Target, an EthD domain-containing protein from a Spirochaetota bacterium: MMKVYTLHKLKKGSTMEDYKKWSPEDQRVNHEHPLVKSFEVYEVIGADKNTLPEIPLGKDAPFDVIEITEVESWEDFVKLCKDDKLEEIEKTWTEKFLDEDSLVVIAVRKI

Starting antibody Fv: VH: QVQLVESGAEVKKPGSSVKVSCKASGGTNKGSSTSWVRQAPGRGLEWMGRFKNLYGIANYAQNFPGRVTITADKSTSTVYMELRSLTSDDTAVYYCARDEQLKGFEVWGQGTMVTVSS VL: AIRMTQSPSTLSASVGDRVTITCRASQTVSNKVAWYQQKPGKAPKLLIYDASKLSSGVPSRFSGSGSGTEFTLTISSLQPDDFATYYCQQGYLSGHQTFGQGTRLEIK

The two are predicted to dock like this:
């Protein structure tokens, strides 16, 4: 079992408000897929690279959105990337919301 | 509007391989899925596979088992199709094509003639 | 693999005729079905997507319909420019796509 973190900025000209209107459909489609054990989507509300807790959280973060997809293996995640059931919502994501140059995908496992 | 420009015609011997390029101009390959479709003389269209630019992942038609590799170079917005172990049955025009905005294949390359002869 | 079988293979018709081309899938497919026109020496041209939606710049005499396993392309009043070969396609967003074998529409 592993978690795959997908981190990205929103595309220039799109908004978190518009993303939030669309994201429930994306989450529904992912949750229905048999290879997806869990799928969570988070808005990045800030980052603090050089400041400790007593200072207001900085708003200039390297990402706007974090998706966490739980799968059994990296092979299963690659199968999701090829899967026809996800193709249409993925095209909407890439055309409207994804700043592709910002995209980072990280696979993790619990220590 | 993006345009797809393919590499030039090729003459190949049986048993060799061919690599055809497909360059996007007037746009990018971001978020795109580029397919390769071939057409033998007097025959119909045959889908060979596609490359999803976002993940760098390809899918292949089952009637080319192990013979097709589709790759890309992001810095040049170019997708490549390599067909190995050529026979005379592989003589065809090879097109690249892609969908736009969830529509069918609106954009096609001009086609690349590959002739396989001894 | 999903097979797409077109009928007829060849169709002879006159200018002004209404013509219909049928494409049958070997199993139920999504509405991601397209129709293409191809003239000799040229790349295919998209006519219809989503089974029934007209592509930009395509004359309104072309229409598509169907779902599941049977899809049709109709030309309501055939024009001289319409003599060409026509192909259906299933799954143009899919990782496994199939074209029909083609229908050659020729002048009677």
């Amino acid at each position: 079992m592993m978690k795959v973190y997908t981190l990205h900025k929103l595309k220039k000209g799109s908004t978190m408000e518009d993303y939030k209107k669309w994201s429930p459909e994306d989450q529904r489609v992912n949750h229905e897929h048999p290879l997806v054990k869990s799928f969570e989507v988070y808005e990045v509300i800030g980052a603090d690279k050089n400041t400790l807790p007593e200072i207001p959280l900085g708003k200039d973060a390297p990402f706007d959105v974090i998706e966490i997809t739980e799968v059994e293996s990296w092979e299963d995640f690659v199968k999701l990337c090829k899967d026809d059931k996800l193709e249409e919502i993925e095209k909407t994501w890439t055309e409207k919301f994804l700043d592709e140059d910002s995209l980072v995908v990280i696979a993790v496992r619990k220590i | 509007q993006v345009q797809l420009v393919e590499s030039g015609a090729e003459v190949k011997k049986p048993g060799s391989s061919v690599k055809v390029s497909c360059k996007a101009s007037g746009g990018t390959n971001k978020g795109s899925s580029t397919s390769w479709v071939r057409q033998a003389p007097g025959r119909g269209l045959e889908w060979m596979g596609r490359f999803k630019n976002l993940y760098g992942i390809a899918n292949y038609a089952q009637n080319f088992p192990g013979r097709v590799t589709i790759t890309a170079d992001k810095s040049t917005s170019t997708v490549y199709m390599e067909l190995r172990s050529l026979t005379s049955d592989d003589t065809a025009v090879y097109y690249c094509a892609r969908d736009e905005q969830l529509k069918g294949f609106e954009v096609w390359g001009q086609g690349t003639m590959v002739t396989v002869s001894s | 693999a999903i097979r797409m079988t077109q009928s007829p293979s060849t169709l002879s018709a006159s200018v002004g005729d209404r013509v219909t081309i049928t494409c049958r899938a070997s199993q139920t497919v999504s509405n991601k079905v397209a129709w293409y026109q191809q003239k000799p020496g040229k790349a295919p041209k998209l006519l219809i997507y989503d089974a029934s939606k007209l592509s930009s710049g395509v004359p309104s005499r072309f229409s598509g319909s169907g779902s599941g396993t049977e899809f049709t392309l109709t030309i309501s009043s055939l024009q001289p420019d319409d003599f060409a070969t026509y192909y259906c396609q299933q799954g143009y967003l899919s990782g496994h796509q199939t074209f029909g074998q083609g229908t050659r529409l020729e002048i009677k």

The site was a largely helical, highly charged stretch of the target, from Cys81 to Leu103. The heavy chain (HC) supplied most contacts, with the light chain (LC) reaching Asp84 and Glu88. Below, binder residues carry HC or LC and are numbered sequentially along each chain; unmarked residues are the target's. All structures and outcomes were computed by a prediction model, without experimental checks.

## Mutant 1

HC Q101I was predicted to make the binder less sticky toward the target. HC Gln101, in CDR-H3, had hydrogen-bonded to Glu95 through its backbone. Isoleucine could in principle do likewise, but the mutant could not be placed reliably, leaving the cause unclear.

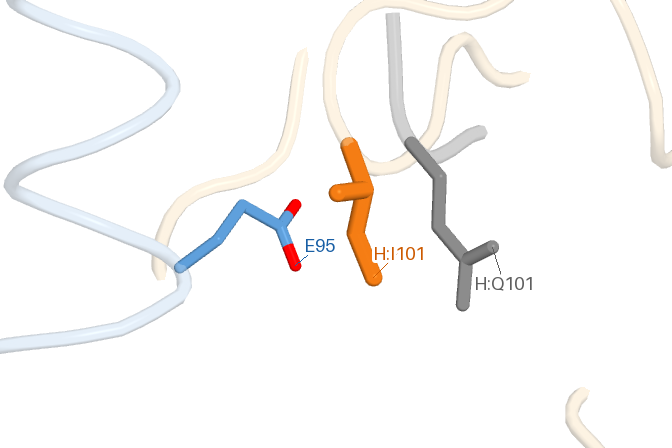
HC Q101I with target Glu95, the old side chain in gray, the new in orange and the target in blue. In every panel, a dashed line is a polar contact in that particular model; a bond that most other predictions lack is treated as absent in the text.

## Mutant 2

HC N29S + HC N59Y + LC S94D favored binding in the model and became the parent sequence. HC Tyr59 still lay against Lys82, as asparagine had, and its longer side chain added a hydrogen bond to Glu87. HC Ser29, previously without a stable contact, grazed Glu100. LC Asp94 bonded to Asp84 through its backbone, despite their like charges. The tyrosine plausibly helped, but no mutation was tested alone.

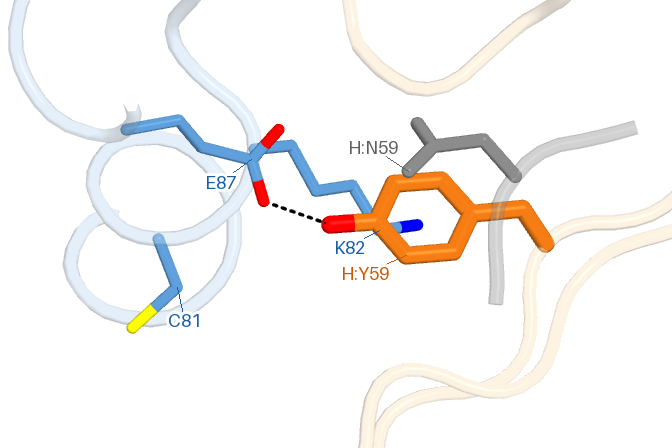
HC N59Y with target Cys81, Lys82 and Glu87.

## Mutant 3

With HC L102V, the modelled complex appeared as stable as before, and the parent sequence stayed. Leucine had rested on Lys91; valine touched both Lys91 and Glu87, although some backbone hydrogen bonds elsewhere disappeared. A shorter hydrophobic side chain apparently sufficed to cover the carbon stems of these charged residues.

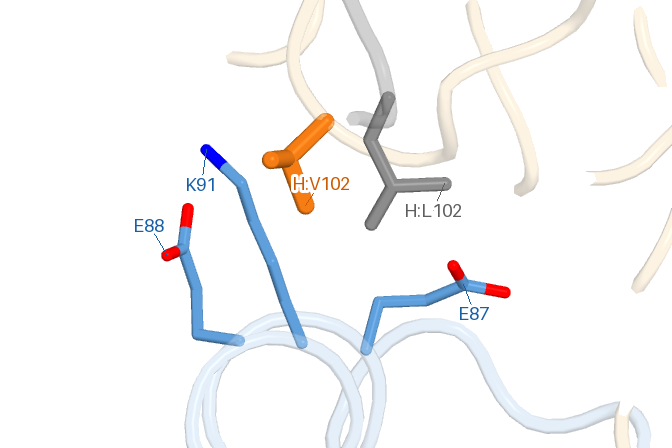
HC L102V with target Glu87, Glu88 and Lys91.

## Mutant 4

HC Q101G gave a predicted hit comparable to the parent sequence and was not adopted. Glutamine had leaned on Glu95 and made a backbone hydrogen bond to Lys91, whereas glycine only brushed Glu87. Those contacts seemed dispensable here, perhaps offset by glycine's backbone freedom.

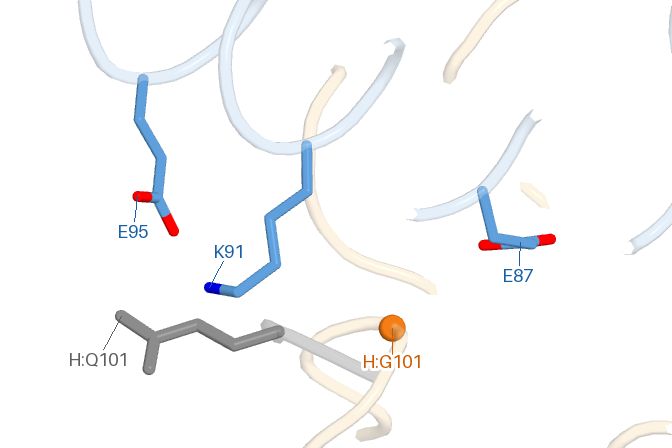
HC Q101G with target Glu87, Lys91 and Glu95.

## Mutant 5

HC K30R + HC R50K + HC Y59Q yielded an impaired binder in the prediction, with no dependable binding geometry. HC Lys30 had engaged Glu100, while HC Arg50 and HC Tyr59 had held Glu87 by a salt bridge and a hydrogen bond. The charges were conserved, so side-chain shape may have mattered, but the individual effects could not be separated.

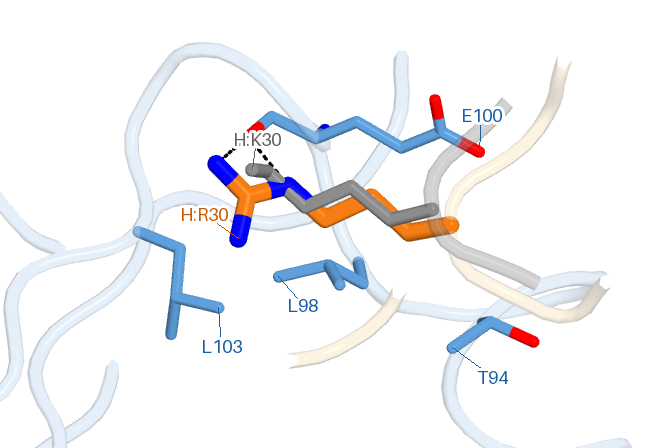
HC K30R with target Thr94, Leu98, Glu100 and Leu103.

## Mutant 6

The model suggested that HC Y55F raised affinity, and it was carried forward. At this CDR-H2 position, tyrosine had contacted Cys81 and Val105. Phenylalanine kept both and reached Trp93, while HC Ile57 gained contact with Val78. Removing the hydroxyl probably let the ring settle into this hydrophobic patch without the cost of burying a polar group.

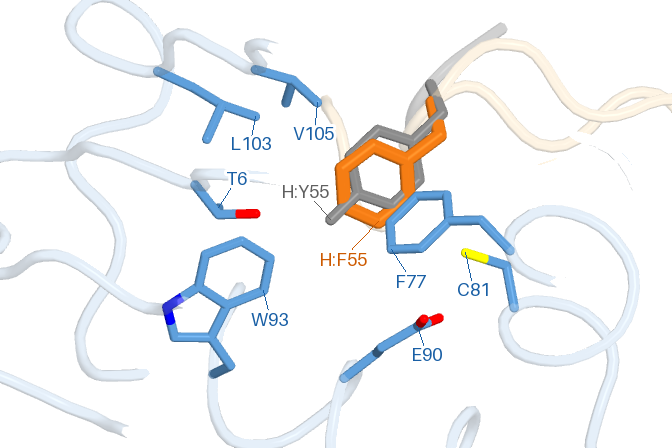
HC Y55F with target residues including Cys81, Trp93 and Val105.

## Mutant 7

HC Q101I, now on the updated parent sequence, again made the binder less sticky in the model. Glutamine had contacted Lys91 and Glu95 and hydrogen-bonded to Thr94; isoleucine merely skimmed Glu87. HC Phe55 also lost Trp93 and Val105. Since glycine had been tolerated earlier, the trouble may have been isoleucine's branched bulk shifting the fit, more than the missing amide.

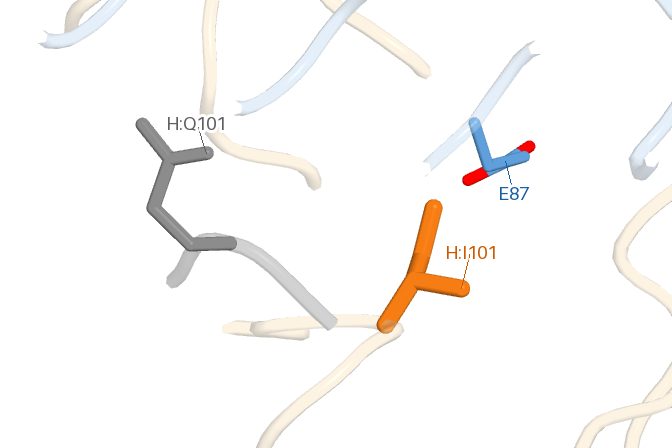
HC Q101I with target Glu87, the old binder superimposed on the new pose.

## Mutant 8

HC K52M + HC F55E + HC Y59G strongly disfavored predicted binding, and no credible pose emerged. Methionine removed the charge with which HC Lys52 bridged Glu87 and Glu90. Glutamate replaced the ring in the hydrophobic patch with a charge, and glycine removed the side chain that met Lys82 and Glu87. Any of these could have contributed.

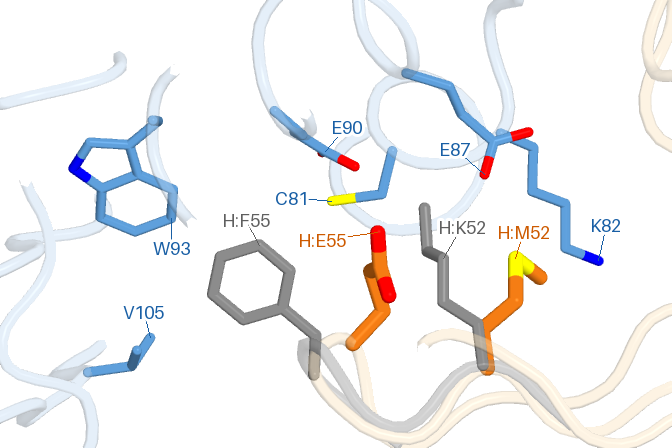
HC F55E and HC K52M on the earlier design's pose, with target residues including Glu87, Glu90 and Trp93.

## Mutant 9

Carrying HC I57V, the computed complex appeared more stable, making this the new parent sequence. Isoleucine had touched Val78, Cys81 and Lys82; valine retained only Lys82. Nearby, HC Tyr59 traded its hydrogen bond with Glu87 for one with the Lys82 backbone. The smaller residue may have eased the loop's fit, though the contacts did not clearly explain the gain.

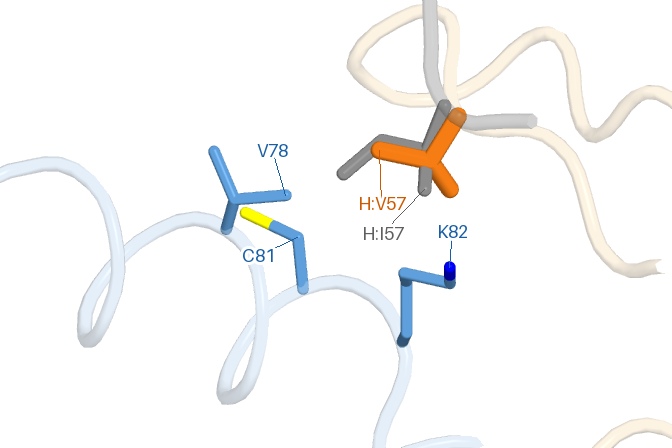
HC I57V with target Val78, Cys81 and Lys82.

## Mutant 10

HC G31S was a weaker predicted hit than the parent sequence. Glycine, in CDR-H1, had only grazed Thr94. Serine added a faint contact with Glu100, but HC Gln101 lost its hydrogen bond to Thr94. Even a small side chain may have crowded this spot or altered the loop.

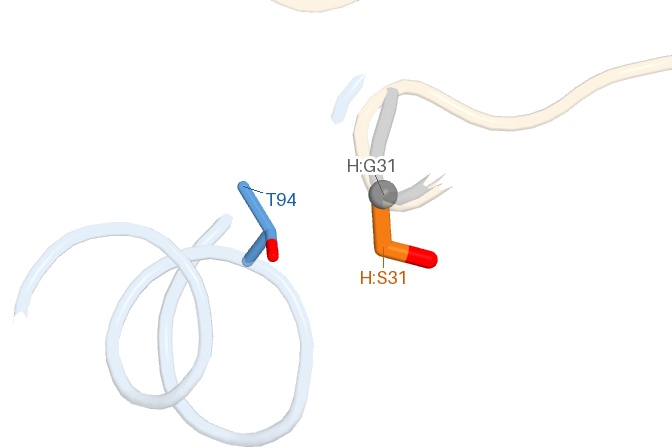
HC G31S with target Thr94.

## Mutant 11

HC V57I + HC Q101G + HC L102H produced a severely impaired binder in the model. HC Ile57 regained Cys81, but HC Gly101 gave up Thr94 and Glu95, and HC His102 held neither Glu87 nor Lys91. The salt bridge from HC Lys52 to Glu87 also vanished. Histidine was a plausible culprit, though confounded with reversing a favorable mutation.

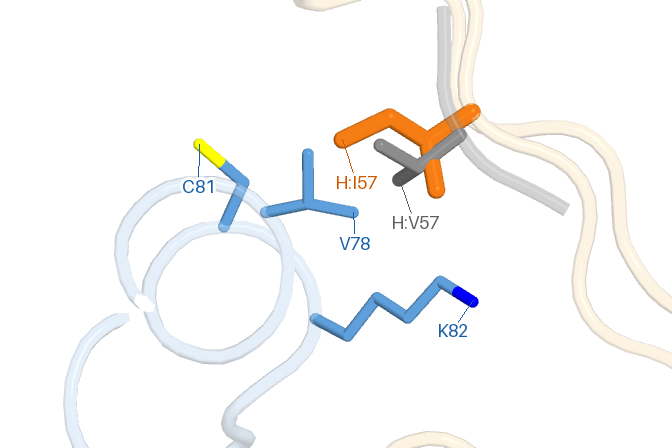
HC V57I with target Val78, Cys81 and Lys82.

## Mutant 12

The model put affinity far lower with HC R50N and found no trustworthy pose. HC Arg50 had formed a salt bridge with Glu87, which the short, neutral asparagine could not replace. This single mutation suggested that the long, positively charged side chain was an anchor.

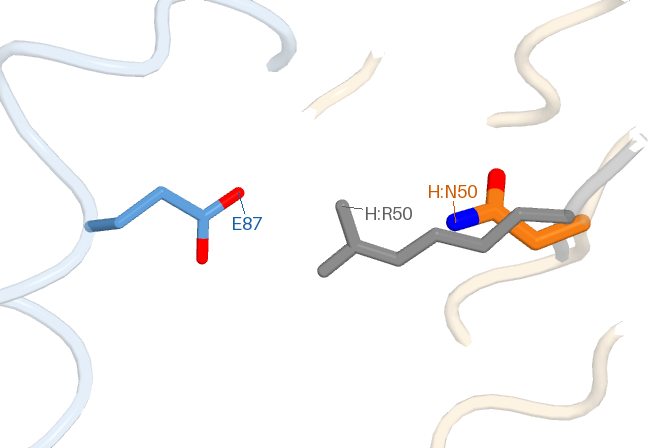
HC R50N on the earlier design's pose, with target Glu87.

## Mutant 13

HC L102G left the binder less sticky, according to the prediction. Leucine had covered Glu87 and Lys91, while glycine made no lasting contact. HC Lys52 lost its bridge to Glu87, and LC Lys32 came near the like-charged Lys91. Given valine's earlier result, this position seemed to need some hydrophobic bulk.

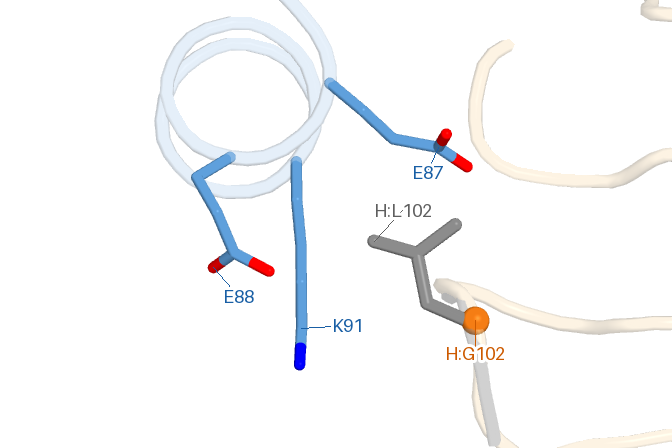
HC L102G with target Glu87, Glu88 and Lys91.

## Mutant 14

LC Y92L had a neutral influence on predicted binding and was not kept. In CDR-L3, tyrosine had scarcely reached Asp84, whereas leucine lay against Asp84 and Glu87. HC Leu102 meanwhile lost Lys91, so the gain and loss may have cancelled.

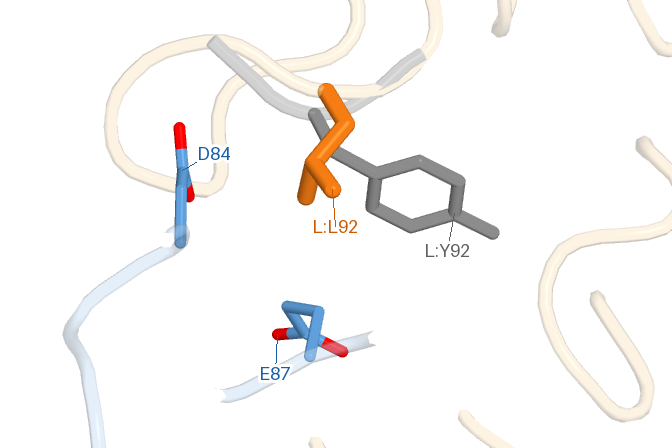
LC Y92L with target Asp84 and Glu87.

## Mutant 15

With LC D94K, the modelled complex appeared less stable than that of the parent sequence. Lysine removed the like-charge pairing with Asp84 and kept the backbone hydrogen bond, but formed no salt bridge. HC Leu102 again lost Lys91, as in the neutral mutant before, so the contacts did not account for the decline.

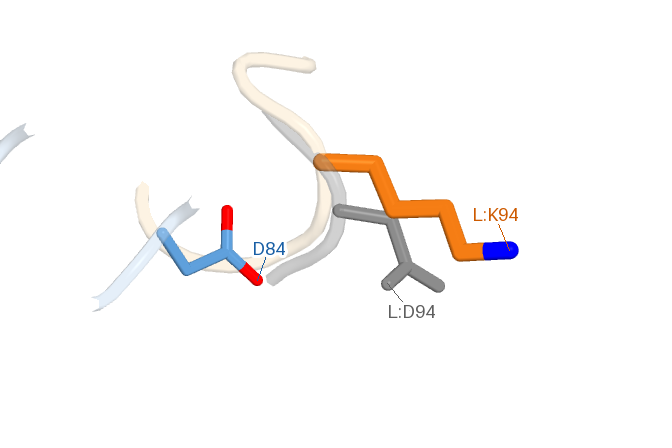
LC D94K with target Asp84.

## Mutant 16

HC F55Y + HC Y59N + HC Q101P was a much weaker hit in the prediction. HC Tyr55 kept Cys81 but lost Trp93 and Val105, consistent with a preference for phenylalanine. HC Asn59 still touched Lys82 without bonding to its backbone. HC Pro101 contacted Glu87 and Lys91 instead of Thr94 and Glu95, and HC Lys52 lost Glu87. The cost could not be assigned to any one mutation.

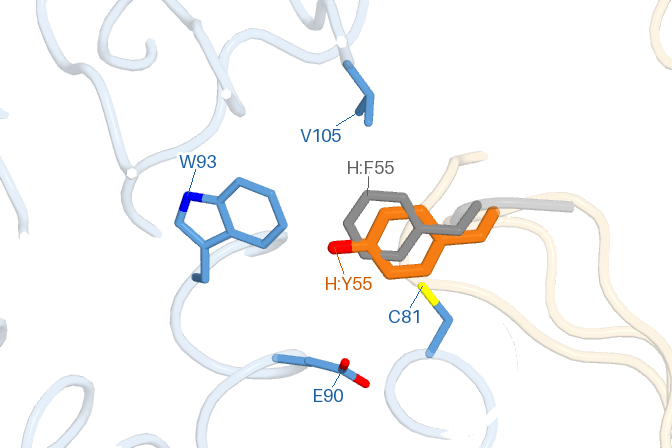
HC F55Y with target Cys81, Glu90, Trp93 and Val105.

## Mutant 17

HC L54V + HC Q101L + LC L93A was predicted to impair the binder severely, leaving its placement uncertain. HC Leu54 had nestled against Glu90, Trp93 and Thr94, which valine may have been too short to reach. HC Leu101 could not make glutamine's side-chain hydrogen bond to Thr94, while LC Leu93 had only brushed Asp84. Their separate effects remained unknown.

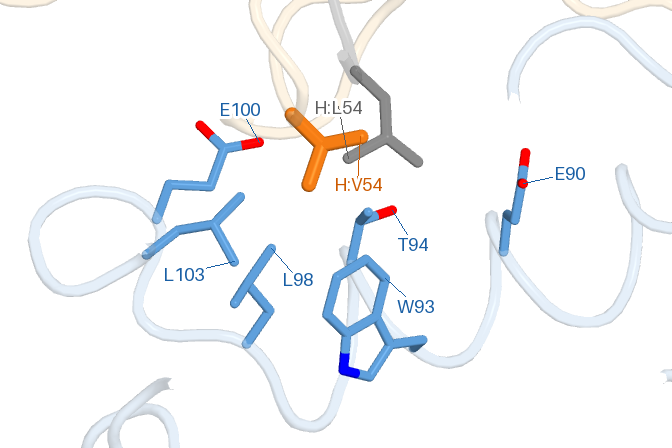
HC L54V with target residues including Glu90, Trp93 and Thr94.

## The resulting design

The best design overall was mutant 9: VH: QVQLVESGAEVKKPGSSVKVSCKASGGTSKGSSTSWVRQAPGRGLEWMGRFKNLFGVAYYAQNFPGRVTITADKSTSTVYMELRSLTSDDTAVYYCARDEQLKGFEVWGQGTMVTVSS VL: AIRMTQSPSTLSASVGDRVTITCRASQTVSNKVAWYQQKPGKAPKLLIYDASKLSSGVPSRFSGSGSGTEFTLTISSLQPDDFATYYCQQGYLDGHQTFGQGTRLEIK

It carried HC N29S + HC Y55F + HC I57V + HC N59Y + LC S94D. Its predicted binding was far better than the starting Fv's, with moderate confidence in the interface.

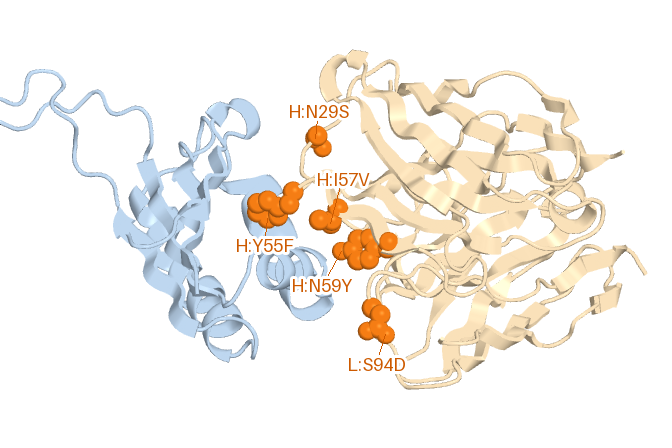
The final complex, with the target in pale blue, the binder in pale orange and mutated side chains as orange spheres.

The predictions favored an interface built on CDR-H2, pairing positive charge with hydrophobic contact. HC Arg50 and HC Lys52 met Glu87 and Glu90, while HC Phe55 covered Cys81, Trp93 and Val105 beside HC Leu54. The evidence was clearest for arginine at HC 50 and a hydroxyl-free ring at HC 55; HC Lys52, HC Leu54 and HC Tyr59 were changed only in combinations. Near Lys82, compact valine was preferred to isoleucine at HC 57. Over Glu87 and Lys91, HC 102 suited leucine or valine, while HC 101 accepted glutamine or, on an earlier parent sequence, glycine.

The predictions argued against asparagine at HC 50, isoleucine at HC 101, glycine at HC 102 and serine in place of HC Gly31. They also favored keeping LC Asp94 over lysine, despite the neighboring Asp84: neither an opposite charge nor extra contact was enough by itself to improve predicted binding.